# Minibinder mutations against a Bacillota zinc-binding protein

Target, a zinc-binding protein from Bacillota: MSGCNCGGEVPEVSRIMYPCDGCADVGEVSDQVCRKLRREGFAQASMSCLSGIAAHMQPFIDAAKKANQVVAVDGCPVGCAKKVLEHVEISPISYVLTQMGLEKGKTEVTQQIINEISEKIKAELSTK

Starting minibinder: MSIEELVEYARRLLEENPHLPPMFRRDYNIFVKYIEKYKDKPEYLRAIKDNLMEFIEEMEEAIQ

Here is the predicted structure of the unmutated complex.
């Protein structure tokens, strides 16, 4: 958001979160974390298709550019979700699950892990 | 189901379930805005329709 809204109501924060969805177990965690946060209303579900952005579908690029907060949740350091967003000139807040205590190929995808990662990301984003 | 039928179904789910997190109503409004903006672009509408179907599934799960 490049504009200034001085003296008015604080704009409602819109948050779109994009998982990488491409890697083994940690990619599944990235997807389930984003789904959980969308289901809870913490993140926007509409127009949140990363593959649409990768395919250069203008509506999805437009939606990402209008969001107040764009978040990439990547399973591993390759950073595919972040790279897709950067390719259309969006600089997301970036989380990499293997840098948050998960190990690629050795992560049992459980509700406990999804909850723990979700709460950690939610807490950090709430301080911004 | 057509995109118009999905939009109407989603609207009814929201009316019948006022306890849903407020973001669901905002998401619905965003879908309606983008569907209208791109009404003459069938390729884009097909992708938006897929996302709307996922959104409806999330609403149905939240209702249960």
């Amino acid at each position: 958001m490049s504009g200034c809204n001085c003296g008015g109501e604080v704009p409602e924060v819109s948050r779109i979160m994009y998982p990488c969805d491409g890697c083994a177990d940690v990619g599944e965690v990235s997807d389930q974390v984003c789904r959980k946060l969308r289901r809870e209303g913490f993140a926007q579900a509409s127009m949140s298709c990363l593959s649409g952005i990768a395919a250069h579908m203008q509506p999805f690029i437009d939606a990402a550019k209008k969001a107040n907060q764009v978040v990439a949740v990547d399973g591993c350091p390759v950073g595919c979700a972040k790279k897709v967003l950067e390719h259309v000139e969006i600089s997301p807040i970036s989380y990499v699950l293997t840098q948050m205590g998960l190990e690629k190929g050795k992560t049992e995808v459980t509700q406990q892990i999804i909850n723990e990662i979700s709460e950690k990301i939610k807490a950090e984003l709430s301080t911004k | 189901m057509s995109i118009e039928e999905l939009v109407e179904y989603a609207r009814r789910l929201l009316e019948e379930n006022p306890h849903l997190p407020p973001m669901f109503r905002r998401d619905y409004n965003i879908f309606v805005k983008y569907i209208e903006k791109y009404k003459d672009k069938p390729e884009y509408l097909r992708a938006i329709k897929d996302n709307l179907m996922e959104f409806i599934e999330e609403m149905e799960e939240a209702i249960q």

All structures and binding effects described here were predicted by computation, and none was measured.

Mutant 1. E58Y replaced a glutamate in the binder's third helix that formed salt bridges with target R35 and R39. Predicted binding was improved, and the mutation was carried forward. The tyrosine lay against target R39 and A45, while binder R26 gained a hydrogen bond to target S14. The ring's packing may have made up for the lost charge pairs.

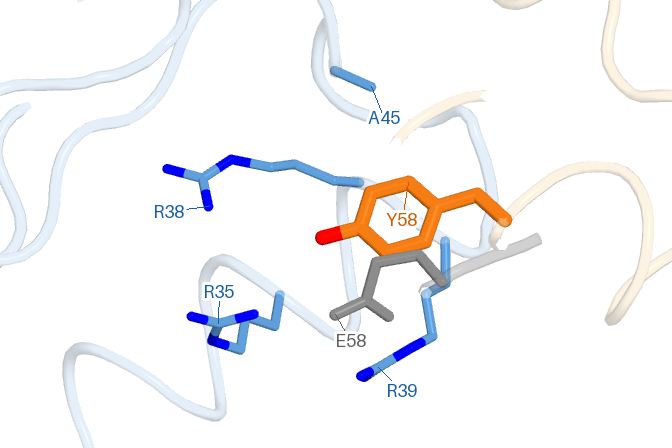
E58Y with target R35, R38, R39 and A45, showing the old side chain in gray, the new one in orange and target residues in blue. Dashes in these pictures mark polar contacts in a single prediction; some don't hold up in repeat predictions, and the text doesn't count them.

Mutant 2. M23L+K33W+Y34M altered the second helix. M23 had touched target G41 and Q44, and K33 sat near the like-charged target K66. Y34 contacted target M47, P59, D62 and A63, hydrogen-bonding to the A63 backbone. Predicted binding was reduced. L23 and W33 both found contacts, but M34 lost D62 and the hydrogen bond. Removing that ring may have outweighed the gains, although its effect was not isolated.

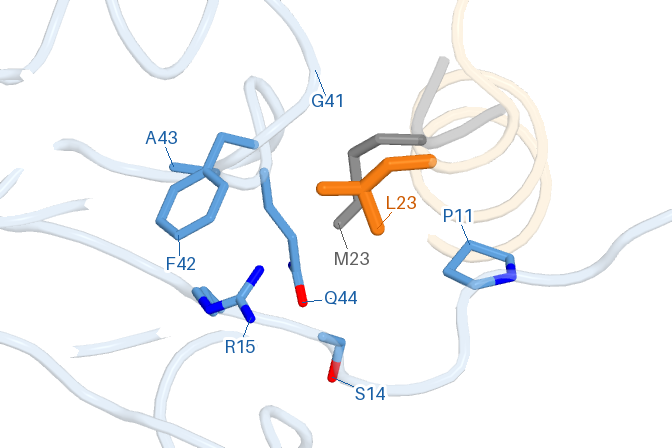
M23L with target P11, S14, G41, A43 and Q44.

Mutant 3. R26I+D27Y replaced an arginine touching target V10 and S14 and an aspartate nestled against target Q44, A45 and S46. D27 hydrogen-bonded to the A45 and S46 backbone and to the S46 side chain. The pair was predicted to weaken binding greatly. No reliable bound arrangement emerged, plausibly because a bulky tyrosine could not reproduce the small carboxylate's bonds.

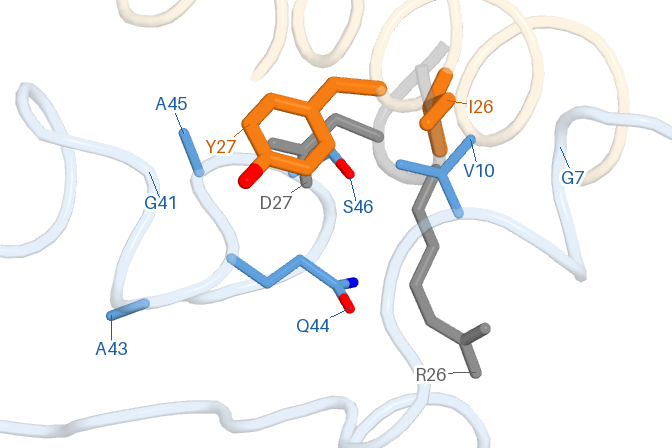
R26I+D27Y with target V10, Q44, A45 and S46.

Mutant 4. N29L+Y58D changed an asparagine that grazed target G7 and the tyrosine resting on target R39 and A45. Predicted binding was essentially unchanged, so neither mutation was kept. L29 only brushed target V10, while D58 formed salt bridges with target R35 and R39. This basic patch seemed to accept a short acid about as readily as a ring.

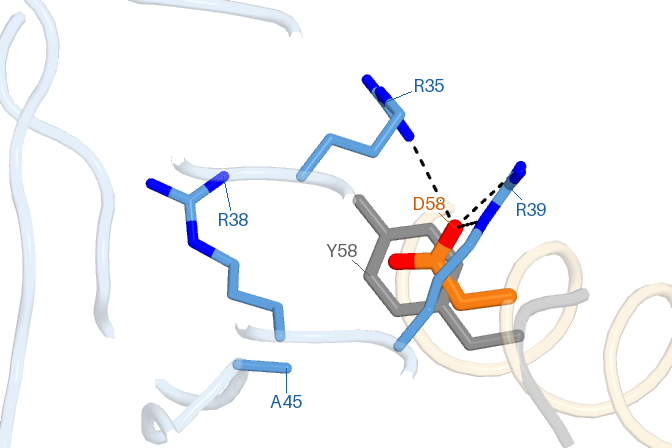
Y58D with target R35, R38, R39 and A45.

Mutant 5. Y34H exchanged the tyrosine spanning target M47, P59, D62 and A63 for histidine. Predicted binding was reduced. H34 retained M47 and P59 and hydrogen-bonded to the P59 backbone, but no longer reached D62 or A63. The smaller, more polar ring probably covered too little of this surface.

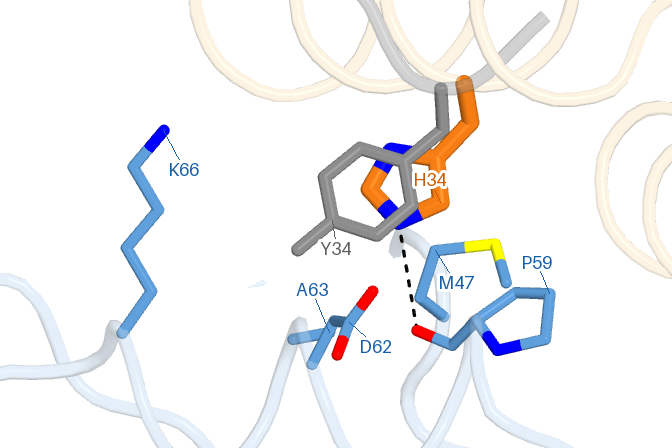
Y34H with target M47, P59, D62, A63 and K66.

Mutant 6. M23N+I30L+E43I changed the methionine beside target G41 and Q44, an isoleucine against target Q44 and S46, and a glutamate skimming target M57. Together they were predicted to weaken binding. N23 hydrogen-bonded to target E12 and the G41 backbone, L30 kept only faint contact, and I43 remained peripheral. The new polar bonds perhaps failed to repay the lost nonpolar packing.

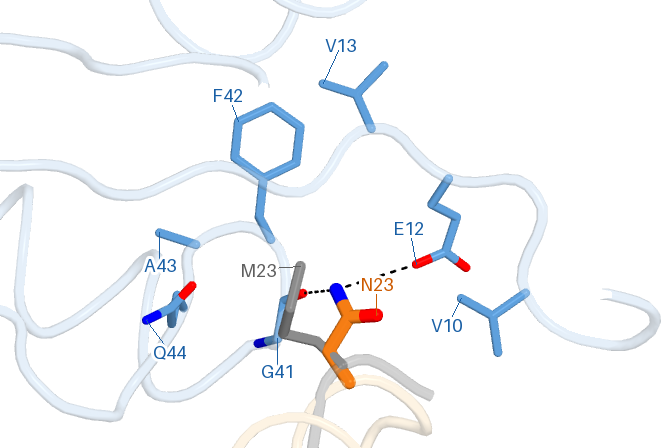
M23N with target E12, G41 and Q44.

Mutant 7. Y34L+N51T+Y58N replaced the tyrosines at the target's P59 and R39 patches, along with an asparagine hydrogen-bonded to the backbone of target A45 and M47. Predicted binding was sharply reduced. The binder could not be placed with confidence, possibly because several anchoring points had been disturbed at once.

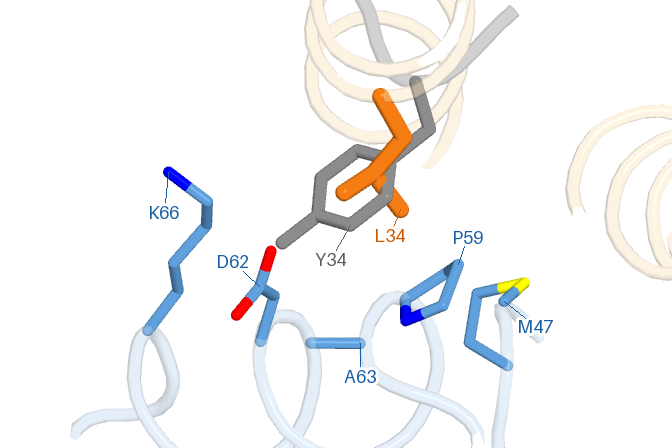
Y34L with target M47, P59, D62 and A63.

Mutant 8. R25L replaced an arginine in marginal contact with target E9. It left predicted binding about the same and was not retained. The leucine met target C4, N5 and V10, while binder R26 lost its hydrogen bond to target S14. The extra contact near the target's N-terminus may have been worth little, or been offset by that loss.

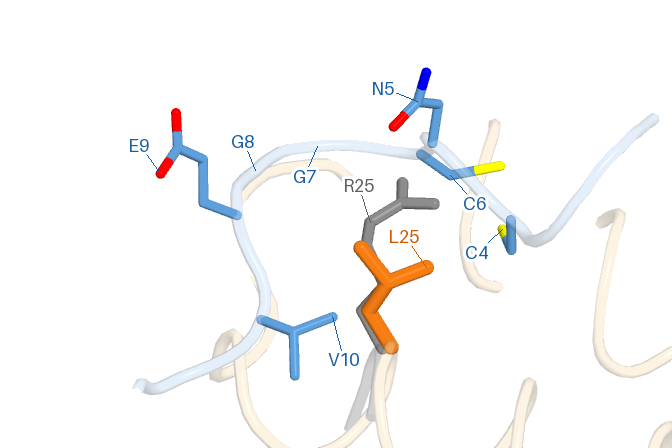
R25L with target C4, N5, E9 and V10.

Mutant 9. M23L+D27W+F31Q changed the methionine by target G41 and Q44, the aspartate bonded to target A45 and S46, and a phenylalanine against target S46 and M47. A large reduction in predicted binding followed. There was no dependable model of the complex. Crowding at position 27 and loss of the nonpolar ring at 31 were both plausible causes.

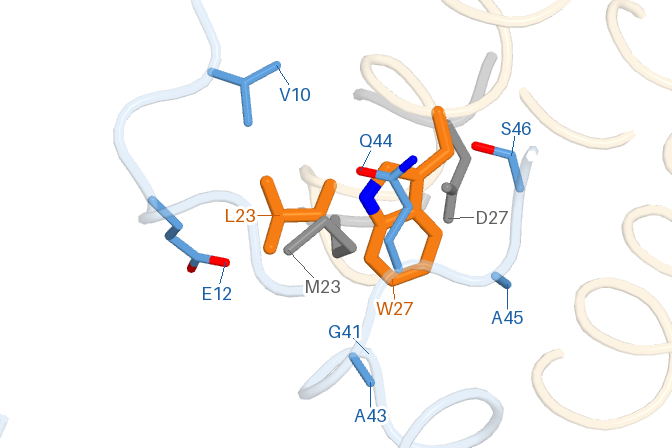
M23L+D27W with target G41, Q44, A45 and S46.

Mutant 10. D27F+K37R replaced the same aspartate at target A45 and S46, plus a lysine salt-bridged to target D62. Predicted binding was reduced. F27 lay against target G41, Q44 and A45, but its hydrogen bonding was limited to a backbone bond with S46. R37 lost the salt bridge and sat near the positive target K66. Either loss of polar complementarity could have contributed.

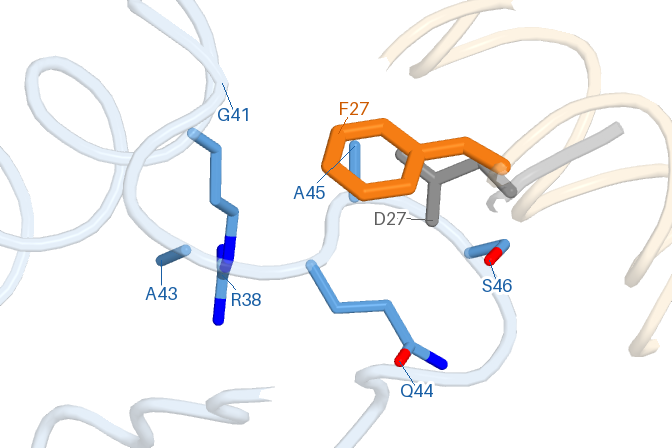
D27F with target G41, Q44, A45 and S46.

Mutant 11. N51Y changed the asparagine that touched target M47 and bonded to the A45 and M47 backbone. This mutation alone was predicted to weaken binding severely. No trustworthy placement was found, suggesting that a short amide fitted against the target's main chain where a large ring could not.

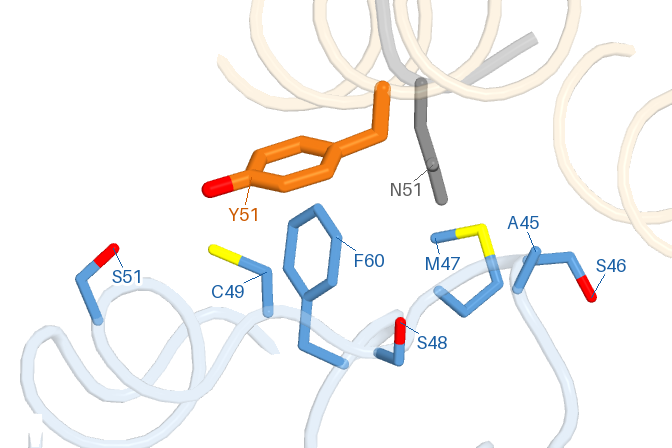
N51Y with target A45, M47, S48 and F60.

Mutant 12. E43L replaced the third-helix glutamate that scarcely reached target M57. Predicted binding was effectively unchanged, and the best design so far still carried only E58Y. The leucine made no lasting contact with the target, so this position probably lay too far toward the edge to matter.

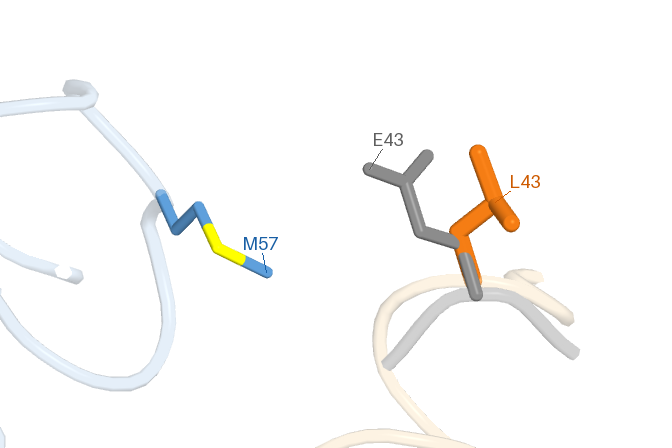
E43L with target M57.

Mutant 13. F24M+R25K+Y34W changed a phenylalanine grazing target R38, R39 and G41, the arginine near target E9, and the tyrosine over target M47, P59, D62 and A63. Predicted binding was improved, and all three mutations were kept. W34 preserved those contacts, added target K66 and hydrogen-bonded to the P59 backbone. Binder Y58 also gained a hydrogen bond to target R38. With M24 marginal and K25 making no stable contact, the broader indole was a plausible contributor, but it was not tested alone.

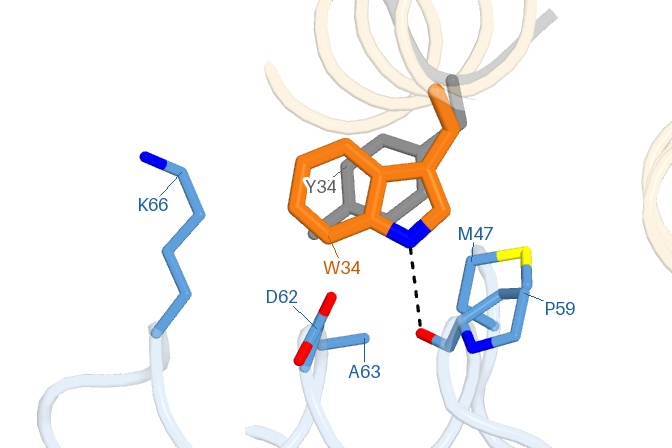
Y34W with target M47, P59, D62, A63 and K66.

Mutant 14. Y38M replaced a tyrosine that leaned on target P59 and hydrogen-bonded to target D62. There was no appreciable change in predicted binding, and Y38 stayed. Methionine maintained the P59 contact, while binder E54 gained a salt bridge to target R35. The D62 hydrogen bond appeared dispensable, or was compensated by shifts elsewhere.

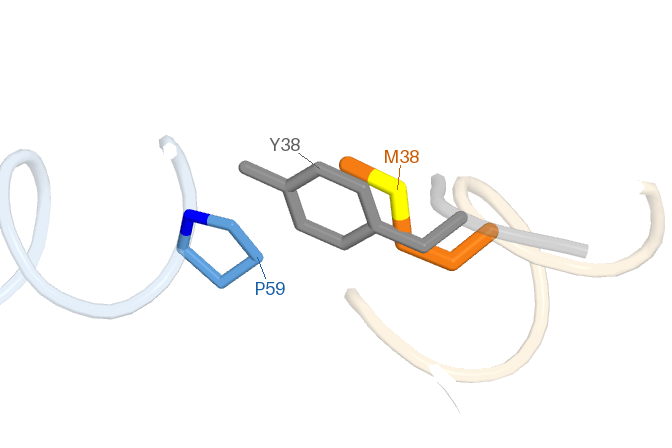
Y38M with target P59, the old binder laid onto the new pose.

Mutant 15. R26P+Y28R+Y38L altered the arginine at target V10 and S14, a tyrosine without persistent target contact, and the tyrosine at target P59 and D62. Predicted binding was greatly reduced. The complex was too uncertain for its contacts to explain why. Proline lacks a backbone amide hydrogen and may have distorted the helix next to binder D27.

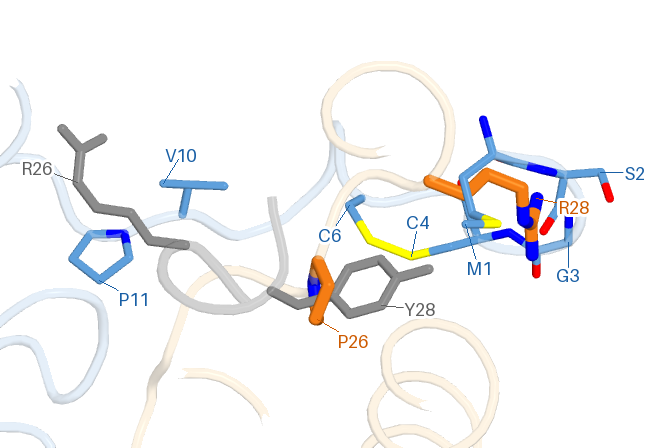
R26P+Y28R with target C4, C6, V10 and P11, the mutant laid onto the earlier design's pose.

Mutant 16. P22A+R26Y replaced a proline touching target P11 and the arginine that contacted target V10, hydrogen-bonded to S14 and lay near the like-charged K66. The pair was predicted to strengthen binding and joined the best design so far. A22 touched target V10 and P11, and Y26 spread across target V10, P11, S14, Q44 and K66. Wider packing and relief of charge repulsion were likely reasons, though the two mutations were not separated.

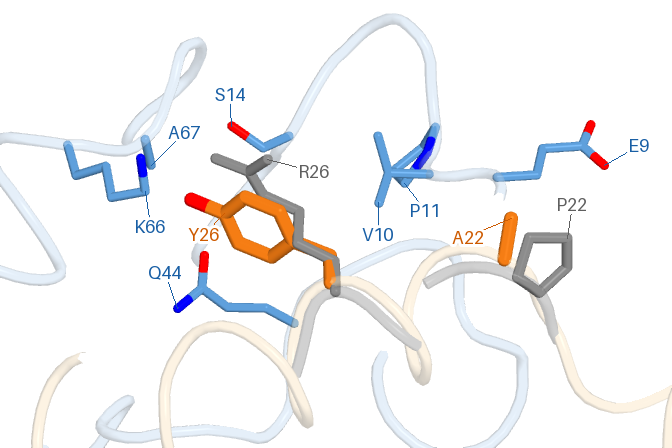
P22A+R26Y with target V10, P11, S14, Q44 and K66.

Mutant 17. Y26R+W34Y+K37E reverted the rings covering the target's P11 and P59 patches and reversed the charge of the lysine paired with target D62. Predicted binding was reduced. R26 only skimmed target E12 and S14, Y34 did not reach target K66, and E37 put a negative charge beside D62. Diminished coverage and repulsion could both have played a part.

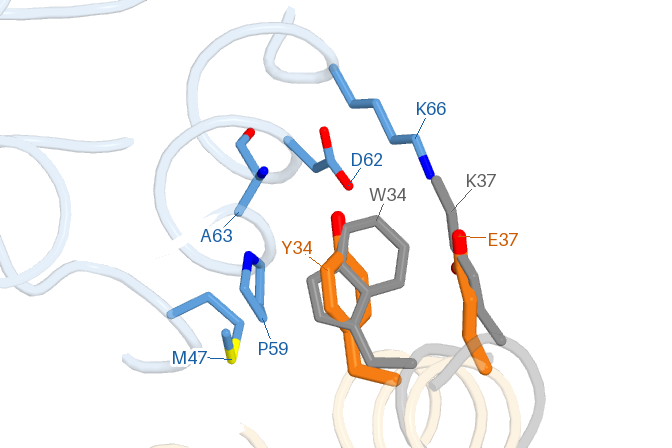
W34Y+K37E with target M47, P59, D62 and K66.

Mutant 18. N51W replaced the asparagine that now touched target M47 and F60 and bonded to the M47 backbone. It was predicted to weaken binding drastically. As with tyrosine here, no credible complex resulted, again suggesting too much bulk, the loss of a needed hydrogen bond, or both.

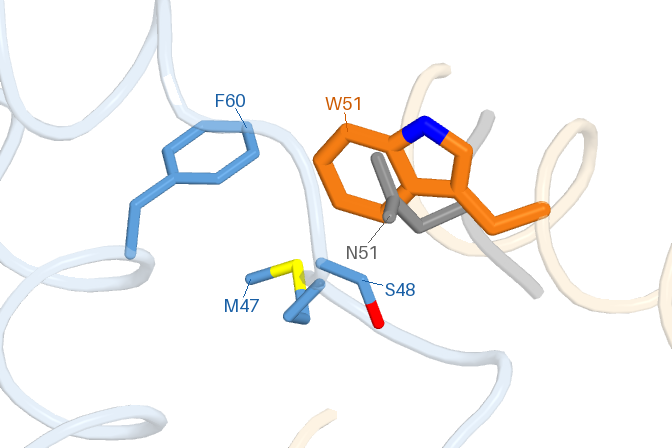
N51W with target M47, S48 and F60.

Mutant 19. E8F+D27L changed a first-helix glutamate with no sustained target contact and the aspartate bonded to target A45 and S46. Predicted binding was steeply reduced. The binder's position could not be settled. Leucine is fairly close to aspartate in size but its side chain cannot hydrogen-bond, which pointed to lost polarity, although E8F could not be excluded.

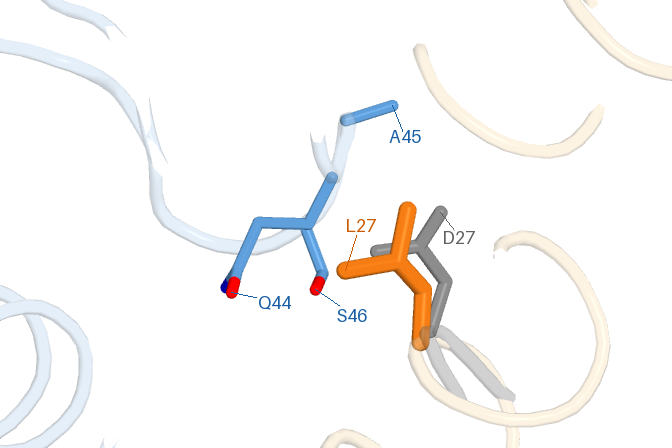
D27L with target Q44, A45 and S46, the mutant laid onto the earlier design's pose.

The best design overall was mutant 16, carrying P22A+F24M+R25K+R26Y+Y34W+E58Y. Its predicted binding was greatly improved over the starting design, and its interface was modelled with confidence.

Final sequence: MSIEELVEYARRLLEENPHLPAMMKYDYNIFVKWIEKYKDKPEYLRAIKDNLMEFIEYMEEAIQ

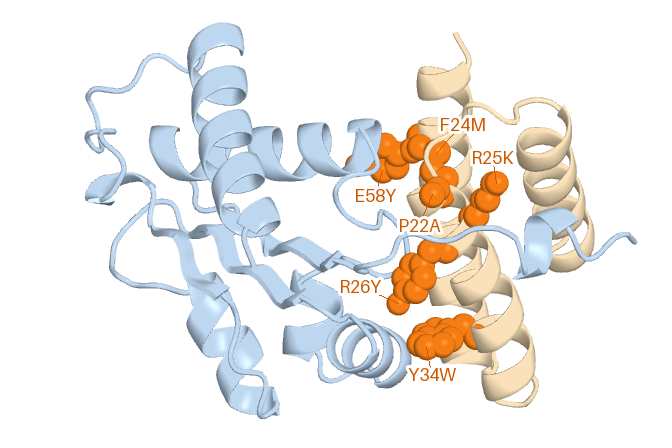
The final complex, with the target in pale blue, the binder in pale orange and side chains that differ from the start as orange spheres.

Against this target, the predictions favored short polar side chains at the center of the interface. Binder D27 and N51 hydrogen-bonded to the target backbone from A45 to M47, with nonpolar binder I30, F31 and I48 alongside. Every mutant that changed D27 or N51 had reduced predicted binding, usually by a large margin, although only N51 was mutated alone.

Around that center, the predictions favored broad aromatic side chains: tryptophan at binder position 34 over target M47, P59 and A63, and tyrosine at 26 against target V10, P11 and S14, each introduced together with other mutations. At binder position 58, facing the target's arginines, tyrosine outperformed glutamate, and a mutant with aspartate did about as well as tyrosine. Complementary charges remained between binder K37 and target D62 and between binder E61 and target R39. Binder positions 25, 29 and 43 tolerated leucine, and 38 tolerated methionine, without predicted gain.

The predictions argued against large rings at binder position 51, aromatic or nonpolar replacements at 27, and smaller side chains at 34. More tentatively, since the evidence came from combined mutations, they also disfavored proline at 26 and an acid at 37.